# Reading a Nanobody Interface on a DUF503 Domain Protein

## The target and its site

The target is a bacterial DUF503 domain-containing protein; DUF marks a domain family named before its function was known. The chain shown may be one domain of a longer protein.

Target sequence: MFVHSLCLHLHLPSHSLKGKRGIVKSILARARQDFNVSAAEVDLQDVPDEAVLAFATVTGDRSPGRHLLERLEDRIAEERPDVTIVAAEFEER

The site lies on neighboring strands. Cys7, Leu8, Val42, Val52 and the run from Ile85 to Ala88 offer a mostly apolar surface, with His9 and His11 beside it. Acidic residues, among them Asp43, Glu50, Glu89 and Glu91, add negative charge.

The binder is a nanobody, a single antibody domain that here uses mainly its second and third binding loops, CDR2 and CDR3. Residues are numbered sequentially along each chain.

Starting binder: EVQLVESGGGLVQPGGSLRLSCTTSTSILDKYVMGWYRQAPGKQRELVASIYTTGYTKYADSMKGRFTISRDNARNTVFLEMNNLTTEDTAVYYCNAERVFRFSGEGDYWGQGTQVTVSS

Here is the predicted structure of the unmutated complex.
């Protein structure tokens, strides 16, 4: 049993917390829907142009979970060119 | 434990250029935000530039266009290229490593600093 996580630090095009929440909500919902992950904003909630998001999944094998989260990271970059991934960290247990 | 060693400081005339280097003792650039800070006598330490794990860079407003942060992950090295220097850039320059995601409770690492003196 392997638990995989991805943390992303994002720079966002938003200039207000209202605009930010819409962007973050859309990213989290899409990730849950398309990749079957748990997803949450875990830091910088009060910063209007940045967010830290976390994603997690469980697999029986090591490689599929890492590849799924790498595809998730790539999907975010492809679908939201106005969002910049400034840092990313993968972990597995 | 991670050690940071700065080099490349020295005396330069106004309008001149210097390139600072910071070498890390272990491979950390994939997990740490690397930064250059400076402290002039009688002033508070201030951020100059940061480079994130993806290569995204940030600069203090006063350094825009004159300073460039870059890295070479294979050599465990971060650089600061400083151009068009003025006497106001005279300071000790410090390399800093900060954990991108602070879930582990790891602290920051600092180098001992390198002196940059801009004088005619």
């Amino acid at each position: 049993m392997f638990v995989h996580s991805l943390c992303l630090h994002l720079h966002l095009p938003s200039h207000s917390l209202k605009g930010k929440r819409g962007i973050v909500k859309s990213i989290l919902a899409r990730a849950r829907q398309d990749f079957n992950v748990s997803a949450a904003e875990v830091d910088l909630q009060d910063v209007p142009d940045e967010a830290v998001l976390a994603f997690a999944t469980v697999t029986g094998d090591r490689s599929p979970g890492r590849h799924l989260l790498e595809r998730l990271e790539d999907r975010i970059a492809e679908e939201r060119p106005d969002v910049t991934i400034v840092a990313a960290e993968f972990e597995e247990r | 434990e991670v050690q940071l060693v700065e080099s490349g400081g020295g005396l330069v005339q106004p309008g001149g250029s210097l390139r600072l280097s910071c070498t890390t003792s272990t491979s950390i650039l994939d997990k740490y935000v690397m930064g250059w800070y400076r402290q002039a006598p009688g002033k508070q330490r201030e951020l100059v530039a940061s480079i994130y794990t993806t290569g995204y860079t940030k600069y203090a407003d006063s350094m825009k266009g004159r300073f460039t942060i870059s890295r070479d992950n294979a050599r465990n090295t971060v650089f600061l290229e400083m151009n068009n220097l003025t006497t106001e850039d005279t300071a000790v320059y410090y390399c800093n490593a900060e954990r991108v995601f602070r879930f582990s409770g790891e602290g920051d690492y600092w180098g001992q600093g390198t002196q940059v003196t801009v004088s005619s």

All structures and outcomes below were computed, not measured.

## CDR2 beside the strand from Thr84 to Ala88

The first variant carried one swap, Tyr52Asp, in CDR2. It was inferior to the starting design by the score, so the starting design was kept. Tyr52 had packed its ring on the target's Val86. The model did not place Asp52 reliably, so its new contacts are unknown. A likely reason for the loss is that a small, charged side chain is a poor partner for apolar valine.

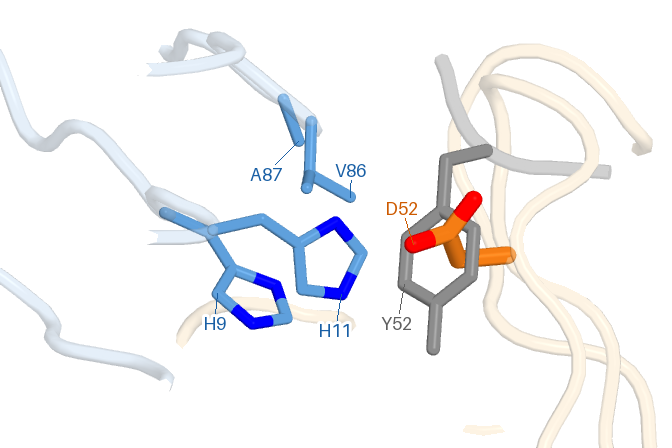
Tyr52Asp near the target's His9, His11, Val86 and Ala87, with the old side chain gray, the new one orange and target residues blue. Each close-up shows one of several predicted models, with close polar atoms joined by dashes; the text counts only contacts that most of the models share.

The next variant joined two CDR2 swaps, Thr54Ile + Lys58Arg. Together they were predicted to be damaging, and the starting design stayed in place. The Thr54 side chain had hydrogen-bonded to the backbone of Ile85 and Val86 while packing on Val86 and Ala87; Lys58 had formed a salt bridge with Glu50. Neither new residue was placed with confidence. Isoleucine cannot make a side-chain hydrogen bond, which may explain part of the loss. Arginine keeps the positive charge, but its own effect cannot be separated.

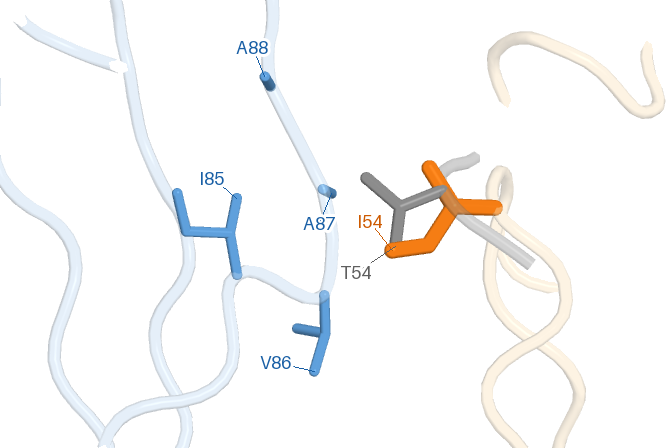
Thr54Ile beside the target's Ile85, Val86, Ala87 and Ala88.

Thr53Asn + Asp108Glu paired a CDR2 swap with one late in CDR3. The modelled interface improved by a large margin, and this variant became the best design so far. Thr53 had made only slight contact with Val86, Ala87 and Ala88, whereas the Asn53 side chain hydrogen-bonded to the backbone of Ala88. Residue 108 had no steady target contact before or after. Phe103 in CDR3 also gained packing on Val42. The new hydrogen bond is a plausible source of the gain, though the two swaps were not tested apart.

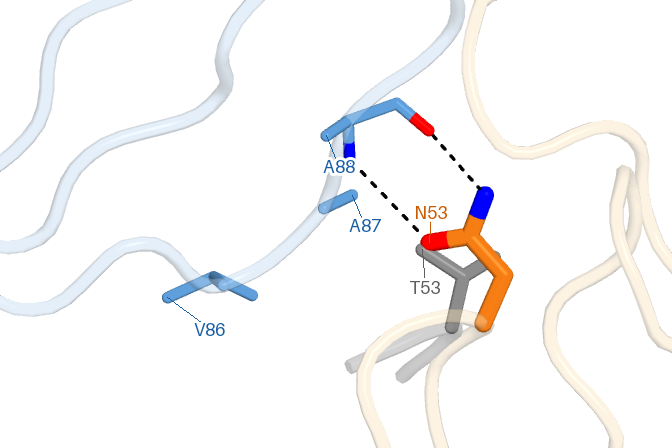
Thr53Asn facing the target's Val86, Ala87 and Ala88.

## The aromatic residues and position 100 of CDR3

Tyr56Asp + Phe101Leu changed one aromatic residue in each loop. The pair was expected to hurt binding severely, and the best design so far was unchanged. Tyr56 had packed on Thr84 and Val86. Phe101 had the broadest contact in the interface, covering Cys7, Leu8, His9, Val52, Ala87, Ala88 and Glu89. Neither replacement had a reliable modelled position. Both swaps gave up an aromatic ring, and Asp56 added a negative charge; either change could have contributed.

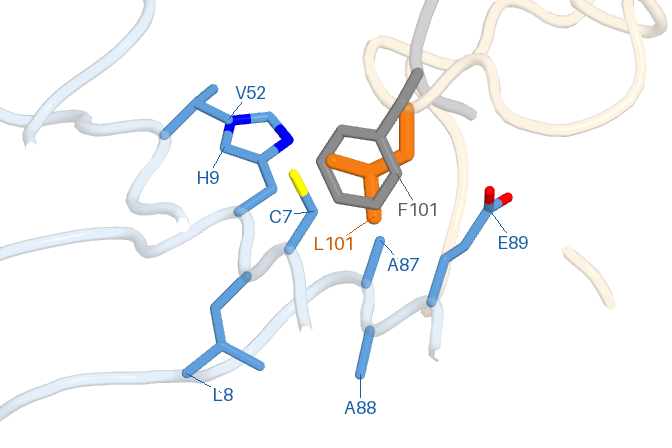
Phe101Leu among the target's Cys7, Leu8, His9, Val52, Ala87, Ala88 and Glu89.

Val100Pro, a single CDR3 swap, was predicted to be tolerated: it scored about level with the best design so far, which was retained. Val100 had packed on Ala87. Pro100 packed on Glu89 instead, and nearby Ser104 gained a hydrogen bond to that same glutamate. The lost apolar contact and the new contacts at Glu89 may roughly have cancelled out.

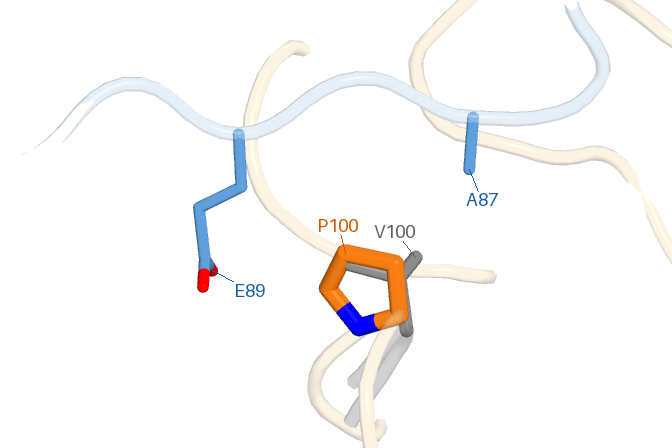
Val100Pro next to the target's Ala87 and Glu89.

Val100Leu tried a larger apolar side chain at the same position. It was a better predicted binder and became the best design so far. Leu100 kept the packing on Ala87, and Tyr52 in CDR2 gained packing on His9. The extra apolar bulk probably suits this spot, although the contacts at position 100 itself looked much the same as before.

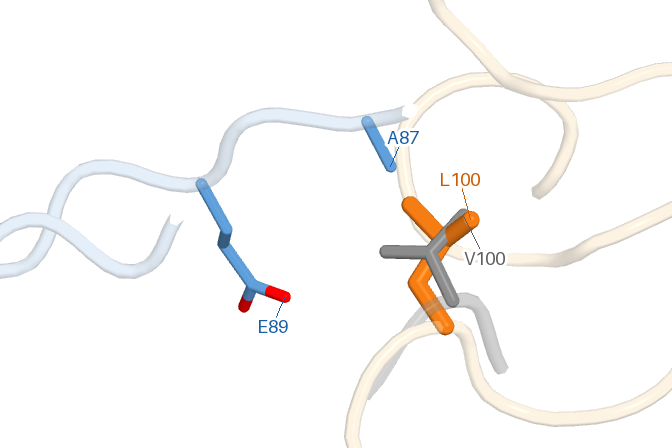
Val100Leu next to the target's Ala87 and Glu89.

## Positions 101 and 103 over the apolar patch

Phe103Ile replaced an aromatic side chain with a smaller, branched one. The score barely moved, so the swap was not carried forward. Phe103 had packed on Cys7, Val42 and Val52, while Ile103 held no steady target contact. Tyr52 gained packing on Ala87, which may have made up for some of the loss. The contacts alone do not fully explain why so little changed.

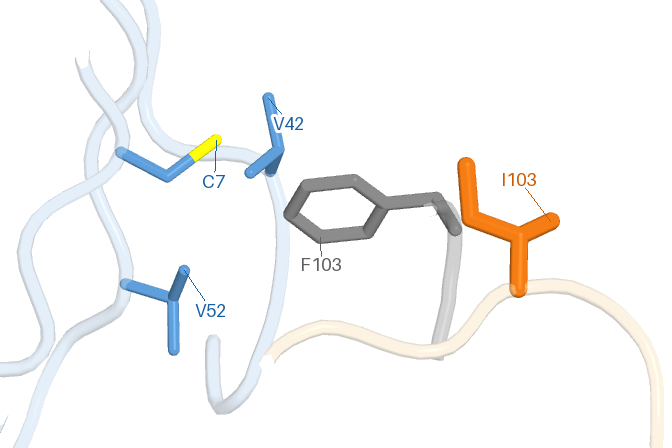
Phe103Ile near the target's Cys7, Val42 and Val52.

Phe101Val altered the central aromatic residue on its own. The modelled interface deteriorated sharply, and the best design so far held its place. Of the seven target residues that Phe101 had touched, Val101 packed only on Cys7. Leu100 gained contacts with Cys7 and His9, and Tyr52 gained one with Ala87. However, Lys31 in CDR1 lost its salt bridge with Glu89, and Phe103 lost its packing on Cys7 and Val42. Valine is probably too small to cover the surface that phenylalanine had filled.

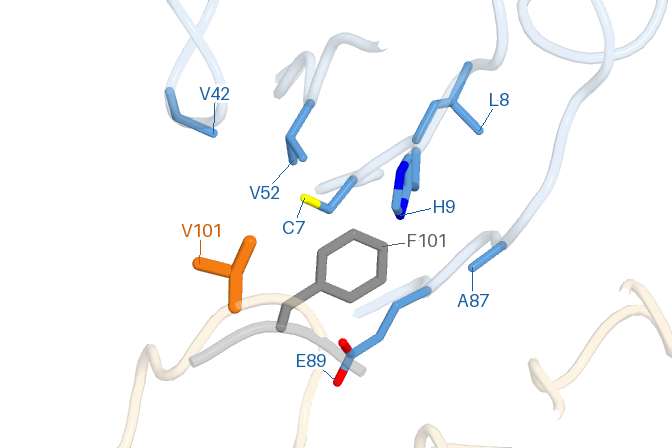
Phe101Val with the target's Cys7, Leu8, His9, Val42, Val52, Ala87 and Glu89.

## Where the two loops share the surface

Tyr56Ser + Ser104Gly trimmed a side chain in each loop. The variant was a poorer predicted binder than the best design so far, which was kept. Ser56 still packed on Val86 but lost Thr84. Ser104 had only grazed Glu89 and Glu91, and Gly104 made no steady contact. Elsewhere, the Lys58 salt bridge with Glu50 disappeared, as did Phe103's packing on Val42 and Val52. Serine's smaller surface may be part of the cause, but the two swaps cannot be judged separately.

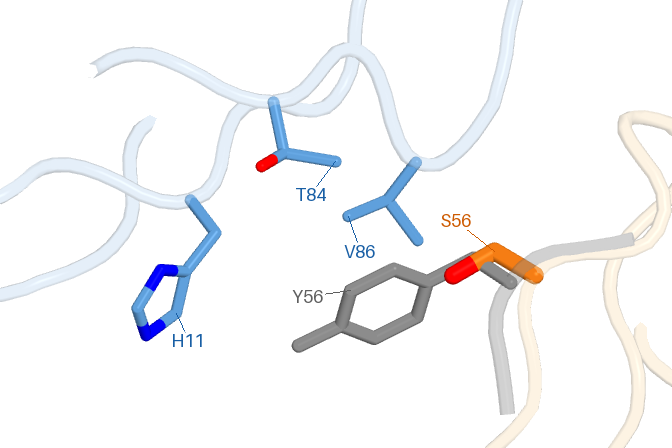
Tyr56Ser near the target's His11, Thr84 and Val86.

Asn53Ile + Glu108Asp changed the same two positions as the earlier Thr53Asn + Asp108Glu. It was far inferior by the score, and the best design so far remained. The Asn53 side chain had hydrogen-bonded to the backbone of Ala88, which isoleucine's side chain cannot do. That loss is a reasonable explanation, but Ile53 was not confidently placed. Nor was Asp108, and Glu108 had shown no steady target contact, so any share from position 108 remains unresolved.

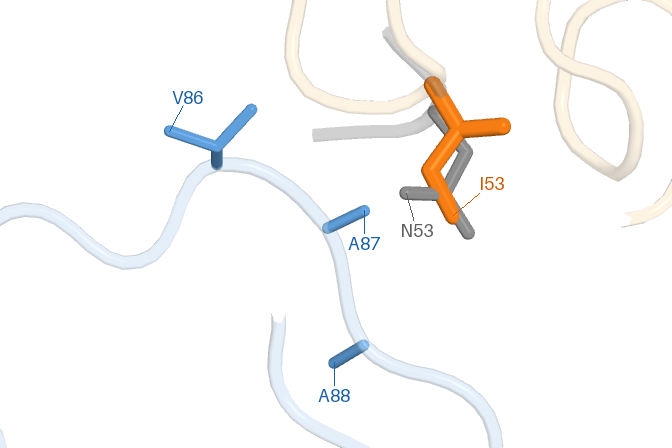
Asn53Ile beside the target's Val86, Ala87 and Ala88.

Leu100Val + Phe103Tyr involved two CDR3 positions. The pair was expected to weaken binding, and neither swap was kept. Val100 still packed on Ala87, but Tyr103 touched only Cys7, where Phe103 had also reached Val42 and Val52. Tyr52 lost its packing on His9. Tyrosine's polar hydroxyl may fit poorly beside the valines, while the smaller Val100 may have contributed as well.

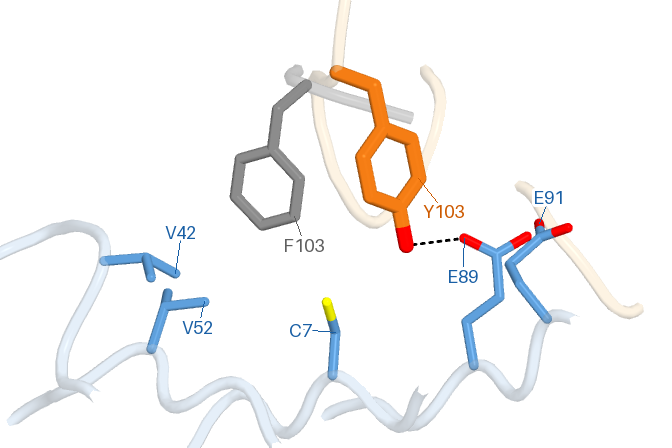
Phe103Tyr near the target's Cys7, Val42, Val52, Glu89 and Glu91.

Leu100Arg + Ser104Gly brought a positive charge to position 100 and removed the side chain at 104. Predicted binding fell, leaving the best design so far as it was. Arg100 hydrogen-bonded to His9 and packed on it, but the packing on Ala87 was gone. Lys31 lost its salt bridge with Glu89, and Phe103 lost Val42 and Val52. The contact with His9 apparently did not repay these losses, whichever swap caused them.

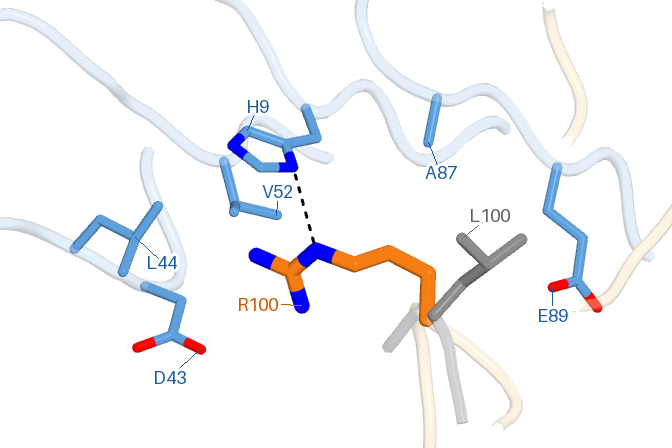
Leu100Arg with the target's His9, Asp43, Leu44, Val52, Ala87 and Glu89.

Tyr52Met + Phe103Tyr placed one swap in each loop. It ranked below the best design so far, which was not replaced. Met52 packed on Val86 and Ala87 but no longer on His9, and Tyr103 had no steady target contact. Methionine is apolar but lacks an aromatic ring, which may matter beside His9. The loss at position 103 could equally account for the result.

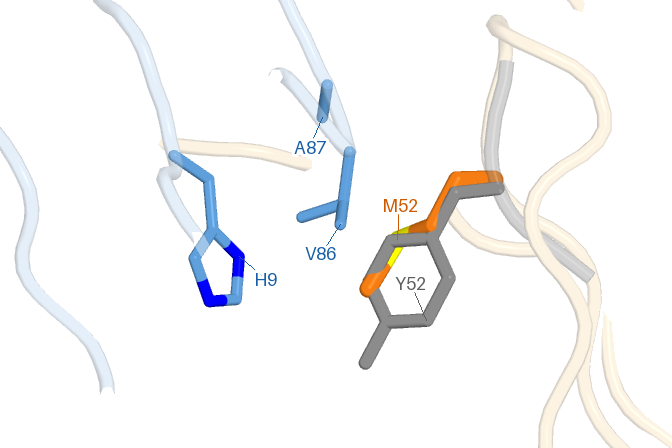
Tyr52Met near the target's His9, Val86 and Ala87.

## The CDR2 contacts and the CDR3 apolar cluster

Thr54Leu + Phe101Leu put leucine at one position in each loop. The combination was predicted to be highly damaging, and the best design so far stood. Thr54 had hydrogen-bonded through its side chain to the backbone of Val86 and packed on Val86 and Ala87; Phe101 had retained its broad contact. Neither leucine was modelled in a dependable position. Leucine offers no side-chain hydrogen bond at 54 and no aromatic ring at 101, so both changes are plausible contributors.

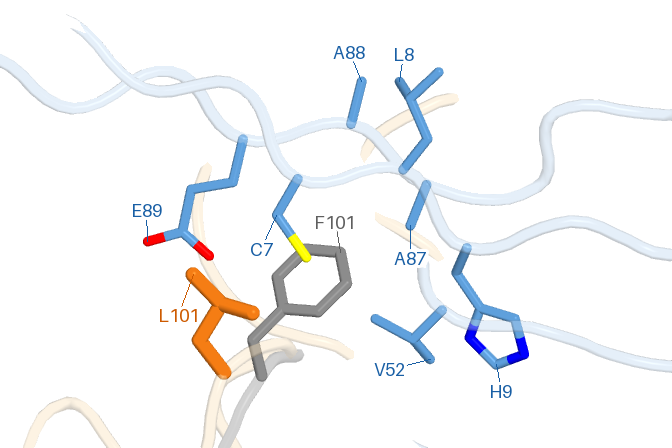
Phe101Leu among the target's Cys7, Leu8, His9, Val52, Ala87, Ala88 and Glu89.

Tyr52Lys, made alone, was expected to hurt, and Tyr52 was retained. Lys52 hydrogen-bonded to His9 and still packed on Val86, while Tyr56 gained packing on His11. Against that, Lys58 lost its salt bridge with Glu50. A flexible, charged chain probably replaces an aromatic ring poorly here, even when it reaches the same target residues.

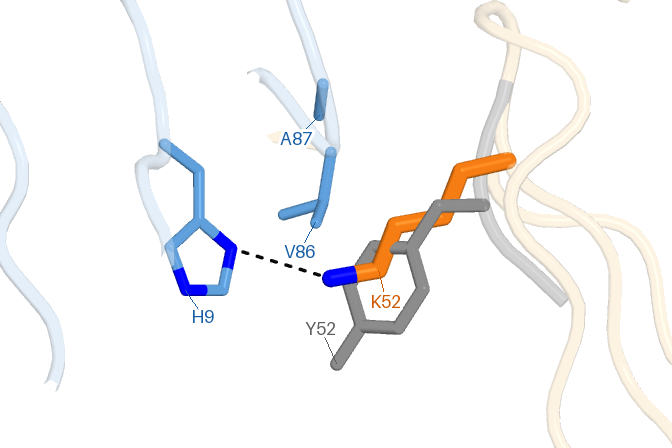
Tyr52Lys near the target's His9, Val86 and Ala87.

Phe103Ile + Ser104Leu changed two neighboring CDR3 residues. The pair was predicted to be advantageous and became the best design so far. Ile103 kept packing on Val42 but gave up Cys7 and Val52. Leu104 packed on Cys7, Glu89 and Glu91, where Ser104 had made only faint contact with the two glutamates. Lys31 still packed on Glu89, though without its salt bridge. Because Phe103Ile alone had made little difference, the added apolar surface of Leu104 probably supplied much of the gain, perhaps with help from Ile103.

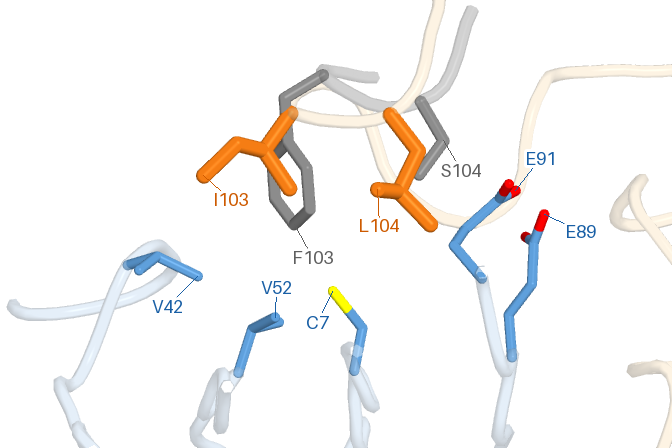
Phe103Ile + Ser104Leu near the target's Cys7, Val42, Val52, Glu89 and Glu91.

Tyr56Asn + Phe101Ala replaced both aromatic residues with smaller side chains. It was a far poorer predicted binder, and the best design so far was left unchanged. Tyr56 had packed on Thr84 and Val86, and Phe101 on its seven target residues. Neither Asn56 nor Ala101 was placed reliably. The lost aromatic surface is the likeliest reason, with alanine giving up the most, but the pair does not show how the damage was divided.

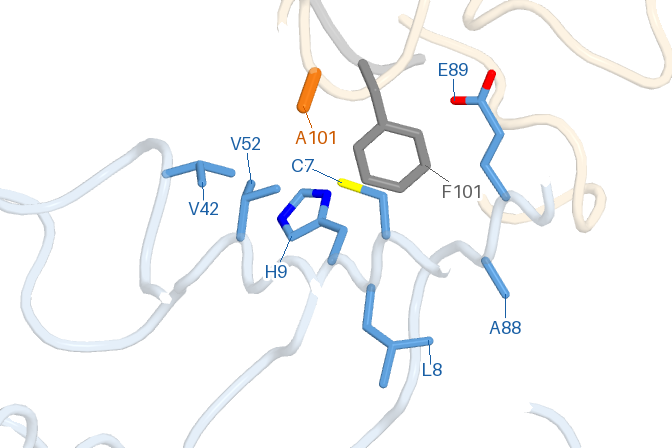
Phe101Ala with the target's Cys7, Leu8, His9, Val42, Val52, Ala88 and Glu89.

## The final design

The best design overall was the Phe103Ile + Ser104Leu variant, which also carried Thr53Asn, Asp108Glu and Val100Leu. It was predicted to be far better than the starting design, with moderate confidence in its modelled interface.

Final binder: EVQLVESGGGLVQPGGSLRLSCTTSTSILDKYVMGWYRQAPGKQRELVASIYNTGYTKYADSMKGRFTISRDNARNTVFLEMNNLTTEDTAVYYCNAERLFRILGEGEYWGQGTQVTVSS

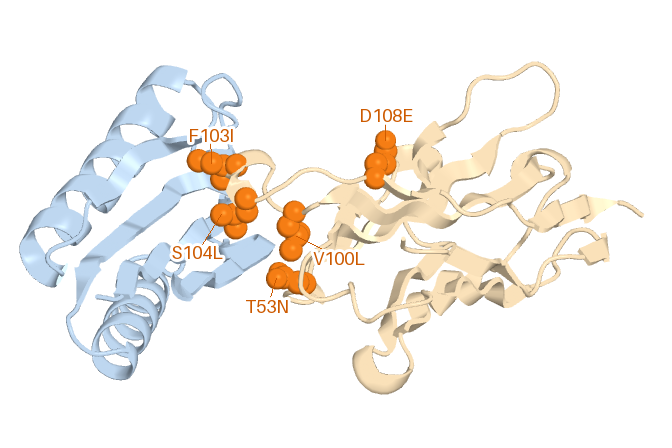
The whole final complex, with the target pale blue, the binder pale orange and the side chains that differ from the start shown as orange spheres.

## What this target wants from a binder

The predictions favor an aromatic anchor in CDR3. Phe101 spans the apolar patch from Cys7 to Ala88, and every smaller replacement came with a large loss, including valine tested alone. Leucine fits position 100 against Ala87; proline only matched valine there, and arginine did worse in a paired variant. Position 103 accepts isoleucine, while tyrosine appeared only in poorer pairs. Leucine at 104 looks useful for reaching Cys7 and the nearby glutamates.

In CDR2, Tyr52 is best left aromatic: aspartate and lysine each hurt alone, and methionine did so in a pair. Tyr56 also seems worth keeping, though it was never tested alone. Positions 53 and 54 appear to need polar side chains that can hydrogen-bond to the target's backbone, asparagine and threonine respectively. Their apolar replacements all did worse, but always alongside another swap.

Positive charge suits the acidic rim: in the final model, Lys58 pairs with Glu50, Arg99 with Glu89 and Arg102 with Asp43. The two arginines were never varied, and Lys58 was changed only in a pair, so their individual value remains open. What to avoid is charge in place of the apolar or aromatic contacts, and shrinking Phe101.